# Editing a minibinder against a bacterial MazG-like protein

The target is a bacterial NTP pyrophosphohydrolase MazG-like domain-containing protein.

Target sequence: MNKKTVSINELIKVCYAIARSKGWWDRRRSDAELIALMHSELSEALEALREHKPKEELAEELADCCIRIFDYCGRKKIDLERAILKKIEKNKNRPYRHGNKKY

Starting binder sequence: SSYSLERYDVEDEDGNRLVVVVINANGPEPAIVVVIIKDAKSISRRAVENAVRAARRYAPGYVPVEVTVIDDDGDDDDYDWFVVINPVPAQ

Predicted structure:
Amino acid sequence: MNKKTVSINELIKVCYAIARSKGWWDRRRSDAELIALMHSELSEALEALREHKPKEELAEELADCCIRIFDYCGRKKIDLERAILKKIEKNKNRPYRHGNKKY
Amino acid sequence: SSYSLERYDVEDEDGNRLVVVVINANGPEPAIVVVIIKDAKSISRRAVENAVRAARRYAPGYVPVEVTVIDDDGDDDDYDWFVVINPVPAQ
Repeated sequence: MNKKTVSINELIKVCYAIARSKGWWDRRRSDAELIALMHSELSEALEALREHKPKEELAEELADCCIRIFDYCGRKKIDLERAILKKIEKNKNRPYRHGNKKY
Repeated sequence: SSYSLERYDVEDEDGNRLVVVVINANGPEPAIVVVIIKDAKSISRRAVENAVRAARRYAPGYVPVEVTVIDDDGDDDDYDWFVVINPVPAQ
């Protein structure tokens, strides 16, 4: 019996397979609609913060957003893991904040 | 609550590589089991039966009502099929 850690891309495949099995992808959805649904989950997360909800509720909304992103990447064949690693490498080479300016 | 995600590399009786992902939740049975059938150019009834058998090793009392076979598009060399097993109470 081999037990190993799930990779980001494997988790994307799992989320997408489950969504497919529940019929989520049986009808066509525009990319704009799918992106808007990701934003809606972040809006719920912001609402949880503004209402001082327990961290567990915030985590639920953030997880909802992640699952929507994963489903989208699985459906659209986006190699998100590679994109994340590429971005991490790019950010490593950025200079320190612009003379200590705030964002 | 005892939520967990477990991943197993399995070789079936015909030499196919399977990745079994078990999602556990509150209860004696897994919430869901997903079998990824790696690098399969085509899928047969026997391959599906092997994947279900592999999943049952991790959920032995399971009576799946929803067994879904999903083609991961099959565009290139990376050909995966998925078998999704949802536990439901016996009717």

Every structure here is predicted, and the binding outcomes are computed from those models rather than measured.

## I70->D

Q: What does I70->D, in the binder's fourth strand, do to the starting design?

A: Predicted binding is essentially unchanged. The isoleucine rests against target A17, R20 and S21, whereas the aspartate forms a salt bridge with target K77. Binder I36 and D80 gain packing against target K13, while binder V34 loses target I18. These gains and losses may cancel. The starting design remains the current lead.

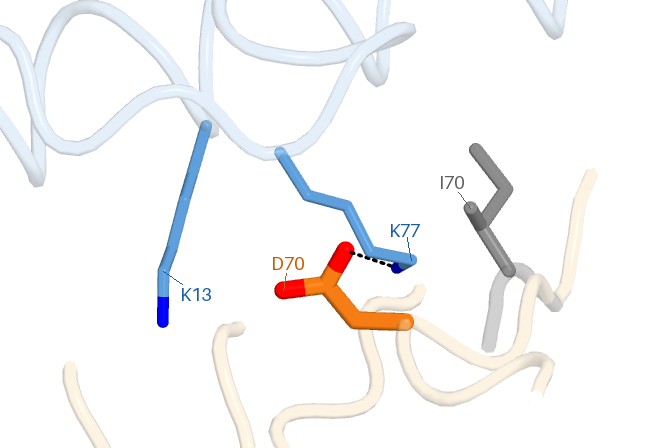
I70->D with target K13 and K77, the old binder laid onto the new pose; in close-ups the old side chain is gray, the new one orange and target residues blue. In every panel, a dashed line is a polar contact in that particular model; the text counts only contacts that most of the models share.

## Y8->F

Q: How does Y8->F, in the binder's first strand, fare?

A: Predicted binding holds level, and the edit is not kept. The tyrosine only grazes target N2 and K3, while phenylalanine lies against target M1 and K3. Salt bridges also appear from binder E6 to target K3 and from binder D71 and D73 to target R20, without a net benefit. The hydroxyl seems dispensable.

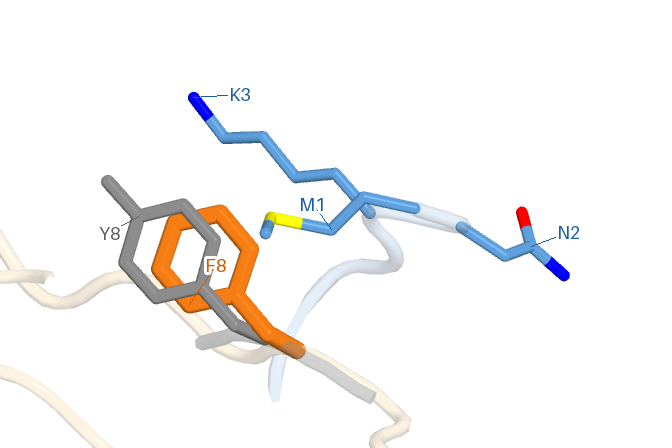
Y8->F with target M1, N2 and K3.

## D72->E

Q: What follows from lengthening an acid in the binder's fourth strand with D72->E?

A: There is no clear predicted gain or loss. The aspartate's salt bridge to target K77 disappears, and the glutamate merely brushes target Y16 and R20. Binder E6 pairs with target K3, which may compensate. D72 stays.

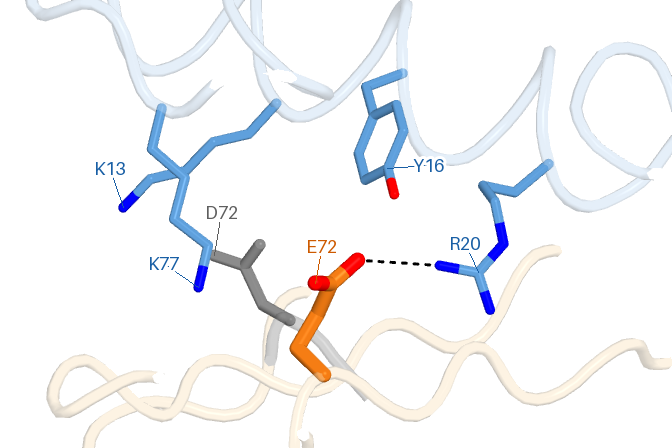
D72->E with target K13, Y16, R20 and K77.

## D80->G

Q: What is the effect of D80->G, in the binder's fifth strand?

A: Predicted binding is about the same. Glycine gives up the salt bridge to target K13, but binder K38 also stops sitting near that lysine. Losing an attraction and a repulsion together may even out. The current lead is retained.

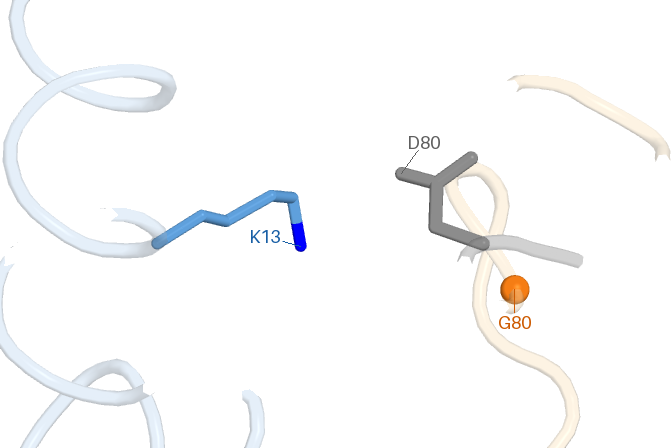
D80->G with target K13.

## Y8->T

Q: How does the binder respond to Y8->T, in its first strand?

A: Predicted binding is weaker, so the edit is dropped. Threonine contacts target M1 in place of the tyrosine's light touch on target N2 and K3. Since phenylalanine is tolerated, an aromatic ring may help here, either by covering the target's N-terminus or by supporting the binder's own fold.

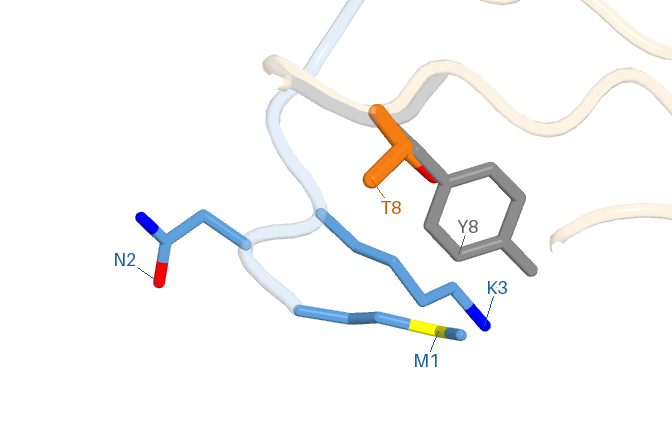
Y8->T with target M1, N2 and K3.

## I32->T

Q: What happens with I32->T, in the binder's third strand?

A: The variant matches the current lead in predicted binding and does not replace it. Threonine, branched like isoleucine but smaller and more polar, keeps the contact with target I18. Binder E6 adds a salt bridge to target K3. This position apparently tolerates some polarity.

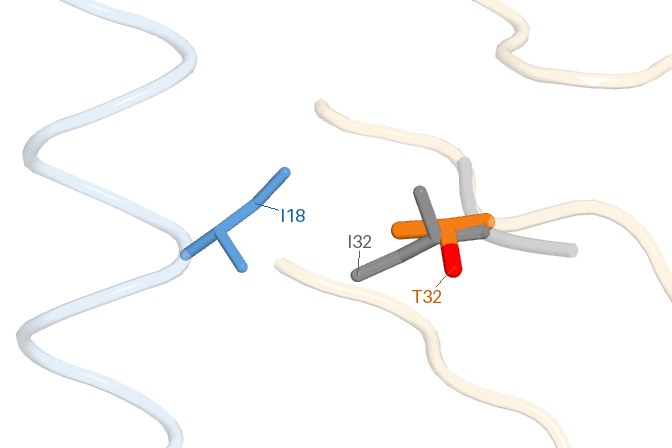
I32->T with target I18.

## F82->W

Q: What comes of F82->W, in the binder's fifth strand?

A: The result is a predicted loss, and F82 stays. Both rings lie against target K13 and A17, so the contacts alone do not explain it. The larger indole may fit less comfortably against the target helix.

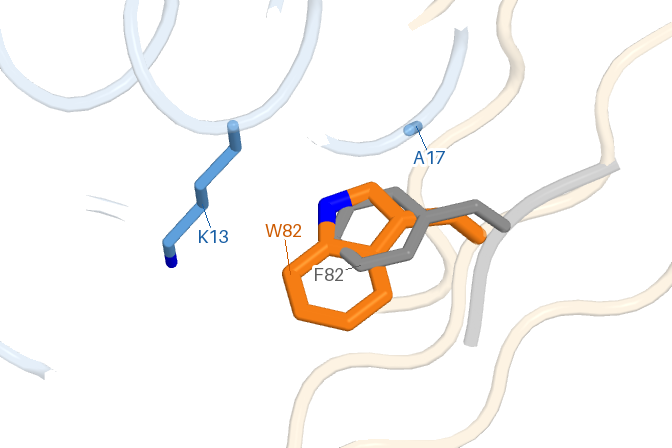
F82->W with target K13 and A17.

## V34->R

Q: How does V34->R, in the binder's third strand, compare with the current lead?

A: Predicted binding is much weaker, and the edit is discarded. Valine sits against the hydrophobic V14 and I18 of the target. With arginine, the binder cannot be placed reliably, so its new contacts are unknown. A long, charged side chain probably suits this nonpolar patch poorly.

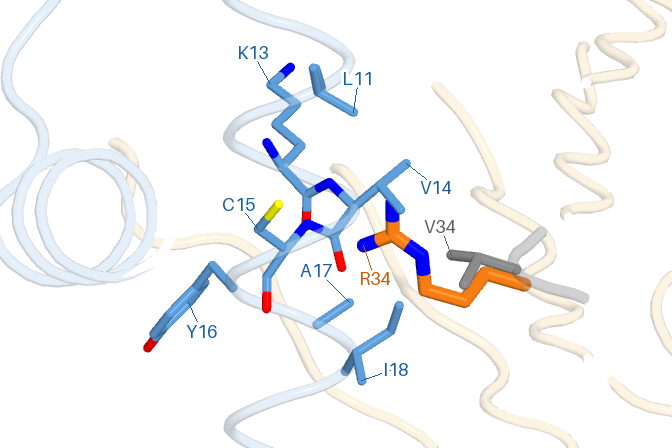
V34->R laid onto the earlier design's pose, with target L11 and K13 through I18.

## D9->E

Q: Where does D9->E, in the binder's first strand, leave the design?

A: Predicted binding hardly moves. The aspartate forms a salt bridge with target K4, while the longer glutamate finds no lasting partner on the target. That charge pair seems to contribute little by itself. The edit is not carried forward.

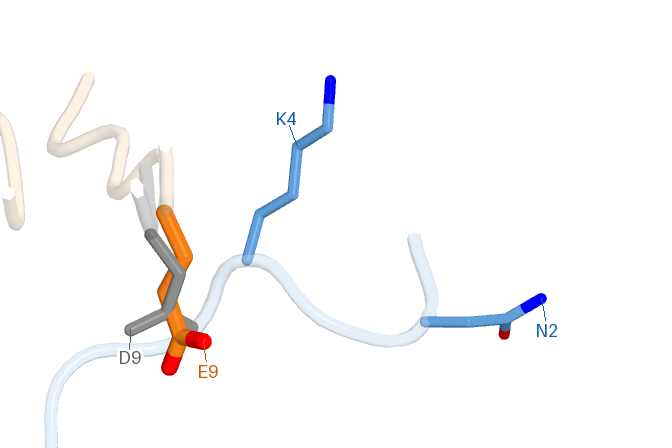
D9->E with target N2 and K4.

## T68->Q

Q: What does T68->Q do in the binder's fourth strand?

A: It leaves predicted binding where it is. Glutamine preserves the threonine's packing against target S21 and adds a hydrogen bond to that residue's backbone. Binder D71 and D73 gain salt bridges to target R20 and R75, respectively. Such polar contacts may only repay the cost of displacing water. T68 stays.

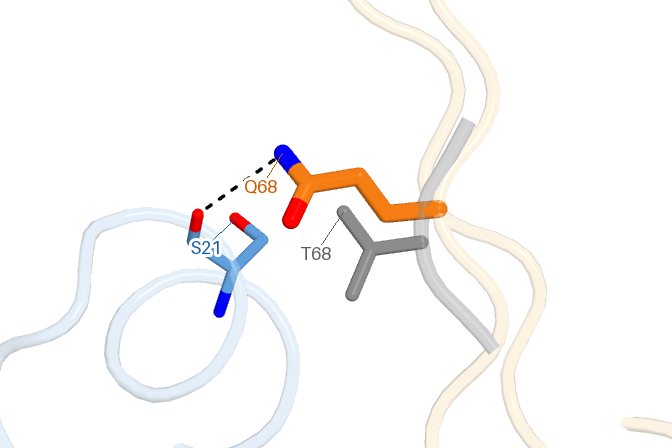
T68->Q with target S21.

## E66->D

Q: How does shortening an acid in the binder's fourth strand with E66->D turn out?

A: Predicted binding is effectively unchanged. The glutamate only skims target K22, and the aspartate makes no consistent contact, so there is probably little to lose. Binder D71 and D73 pair with target R20, again without a net benefit. The current lead stands.

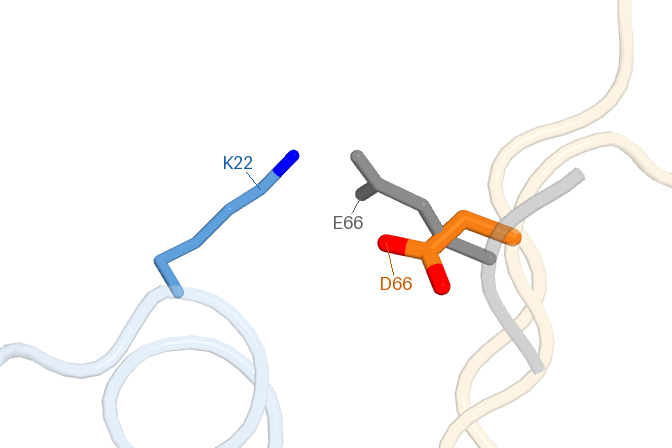
E66->D with target K22.

## V34->A

Q: What results from V34->A, in the binder's third strand?

A: Predicted binding is reduced, and the edit is set aside. Alanine still touches target V14 but no longer reaches target I18, and a new contact between binder L5 and target L11 does not make up the difference. Taken with the arginine variant, this suggests a need for a nonpolar side chain of about valine's size.

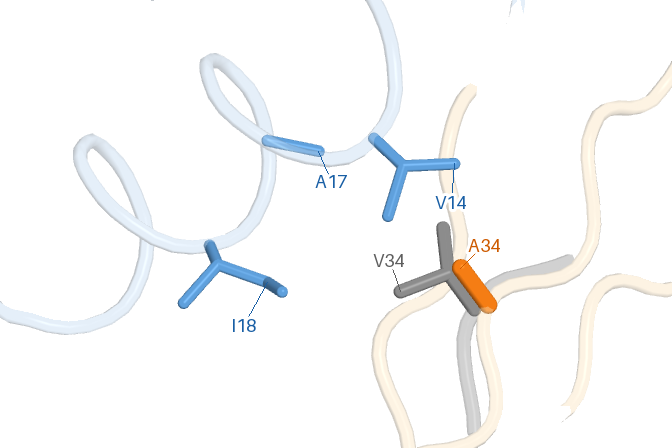
V34->A with target V14, A17 and I18.

## D73->P

Q: How does D73->P, in the binder's fourth strand, fare?

A: Predicted binding is stronger, and this variant becomes the current lead. The aspartate leans against target K77, whereas the proline accepts a hydrogen bond from it through the backbone. Proline's rigid ring may hold that carbonyl in a useful orientation. Binder D71 also gains a salt bridge to target R20, though that pair appears in earlier variants with no predicted gain.

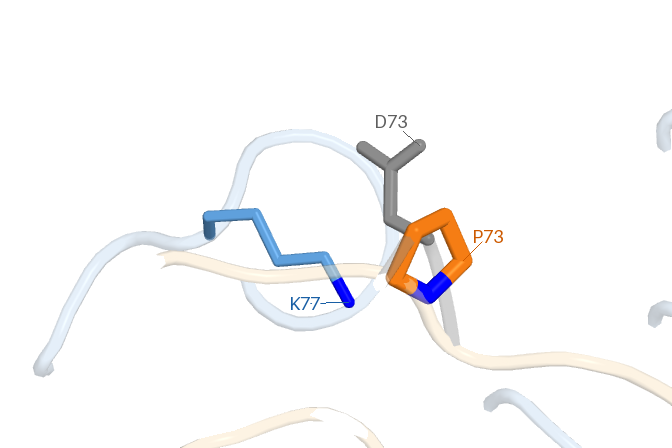
D73->P with target K77.

## R7->M

Q: With P73 in place, what does R7->M do in the binder's first strand?

A: It brings a large predicted loss and is not kept. The arginine lies along target K4, V6 and E10, forms a salt bridge with E10, and shares a backbone hydrogen bond with K4. The methionine variant yields no trustworthy model of the complex, so the contacts cannot show which change matters. A long side chain without a charge may be awkward beside these mostly charged neighbours.

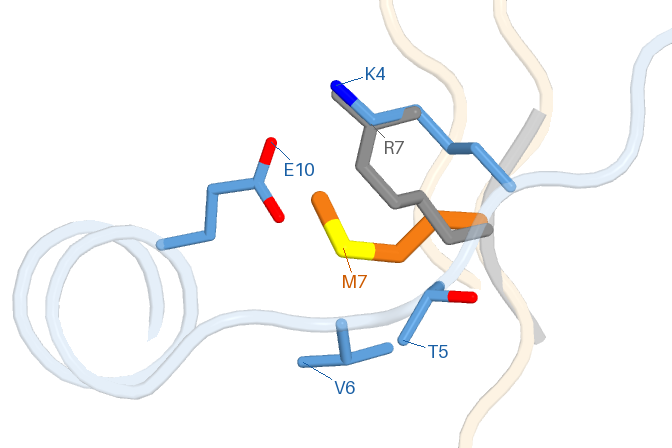
R7->M with target K4, T5, V6 and E10.

## P87->L

Q: What is the effect of P87->L, in the binder's fifth strand?

A: Predicted binding is improved, making this the current lead, with both P73 and L87. Neither proline nor leucine holds a contact with the target, and binder N86 loses its hydrogen bond to target K22, so the contacts do not account for the result. Replacing proline restores a backbone NH and might regularize the strand.

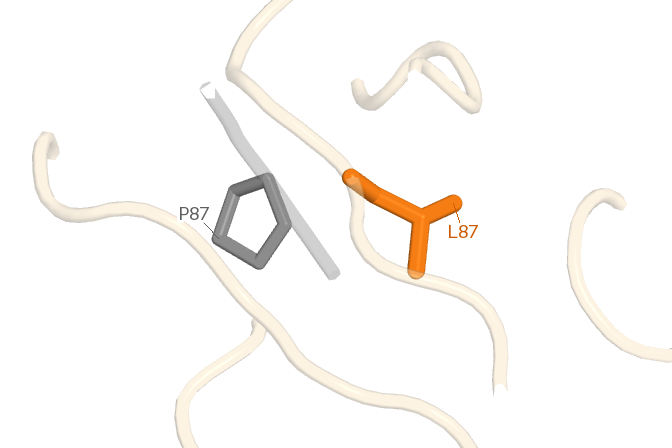
P87->L, with no target residue close enough to be drawn.

## R7->A

Q: With P73 and L87 in place, what does R7->A do in the binder's first strand?

A: The outcome is a predicted gain, and the edit is kept. Alanine gives up the arginine's contacts with target V6 and E10, salt bridge included. It still touches target K4 and makes a backbone-to-backbone hydrogen bond with it, which the preceding lead lacks. Binder D9 gains a backbone hydrogen bond to target N2 and packing against K4, while binder I70 loses target A17.

A small side chain may let the strand settle along the target's N-terminal segment. The E10 salt bridge is evidently dispensable, so its loss alone is unlikely to explain the methionine result, although that variant lacks L87.

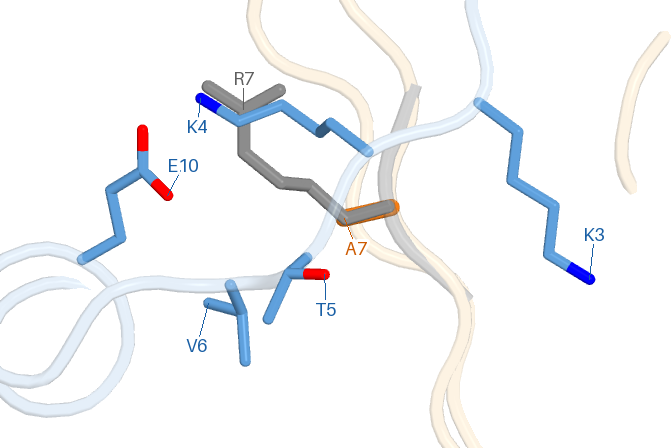
R7->A with target K3, K4, T5, V6 and E10.

## The final design

The best design overall carries R7->A/D73->P/P87->L. Its predicted binding is much stronger than the starting design's, and its interface is modelled with confidence.

Final binder sequence: SSYSLEAYDVEDEDGNRLVVVVINANGPEPAIVVVIIKDAKSISRRAVENAVRAARRYAPGYVPVEVTVIDDPGDDDDYDWFVVINLVPAQ

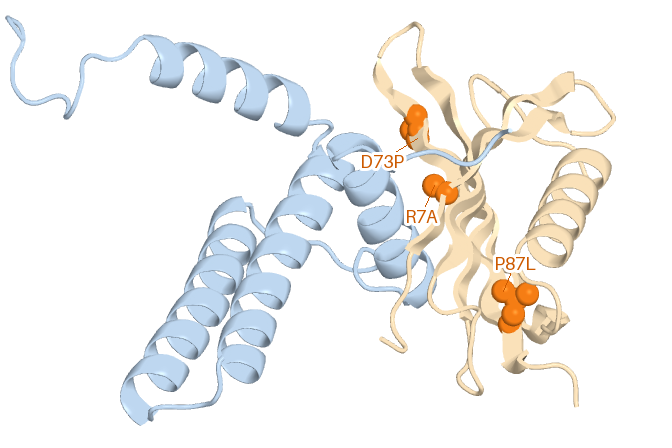
The whole final complex, with the target pale blue, the binder pale orange and the side chains that differ from the start as orange spheres.

## What this target wants from a binder

The predictions favor a nonpolar sheet face against the target helix bearing V14, A17 and I18. Binder V21, I32, V34, F82 and V84 cover this surface, with T68 and I70 alongside at target S21. Position 34 does best with valine, rather than a tiny or a long, charged residue. Position 82 prefers phenylalanine to tryptophan, while position 32 also accepts threonine.

Along the target's N-terminal N2 to K4, the models favor backbone pairing through binder positions 7 and 9. Alanine suits position 7, and methionine is best avoided there. Position 8 does better with an aromatic ring than with threonine.

Near target K77, the predictions favor proline at binder position 73. Away from direct contact, they prefer leucine to proline at position 87.

Binder acids E6, D9, D71, D72 and D80 complement the target's lysines and R20. Yet no single salt bridge removed here proves essential, and extra charge pairs often leave predicted binding unchanged. The predictions favor preserving the hydrophobic fit and backbone hydrogen bonds over adding more charges.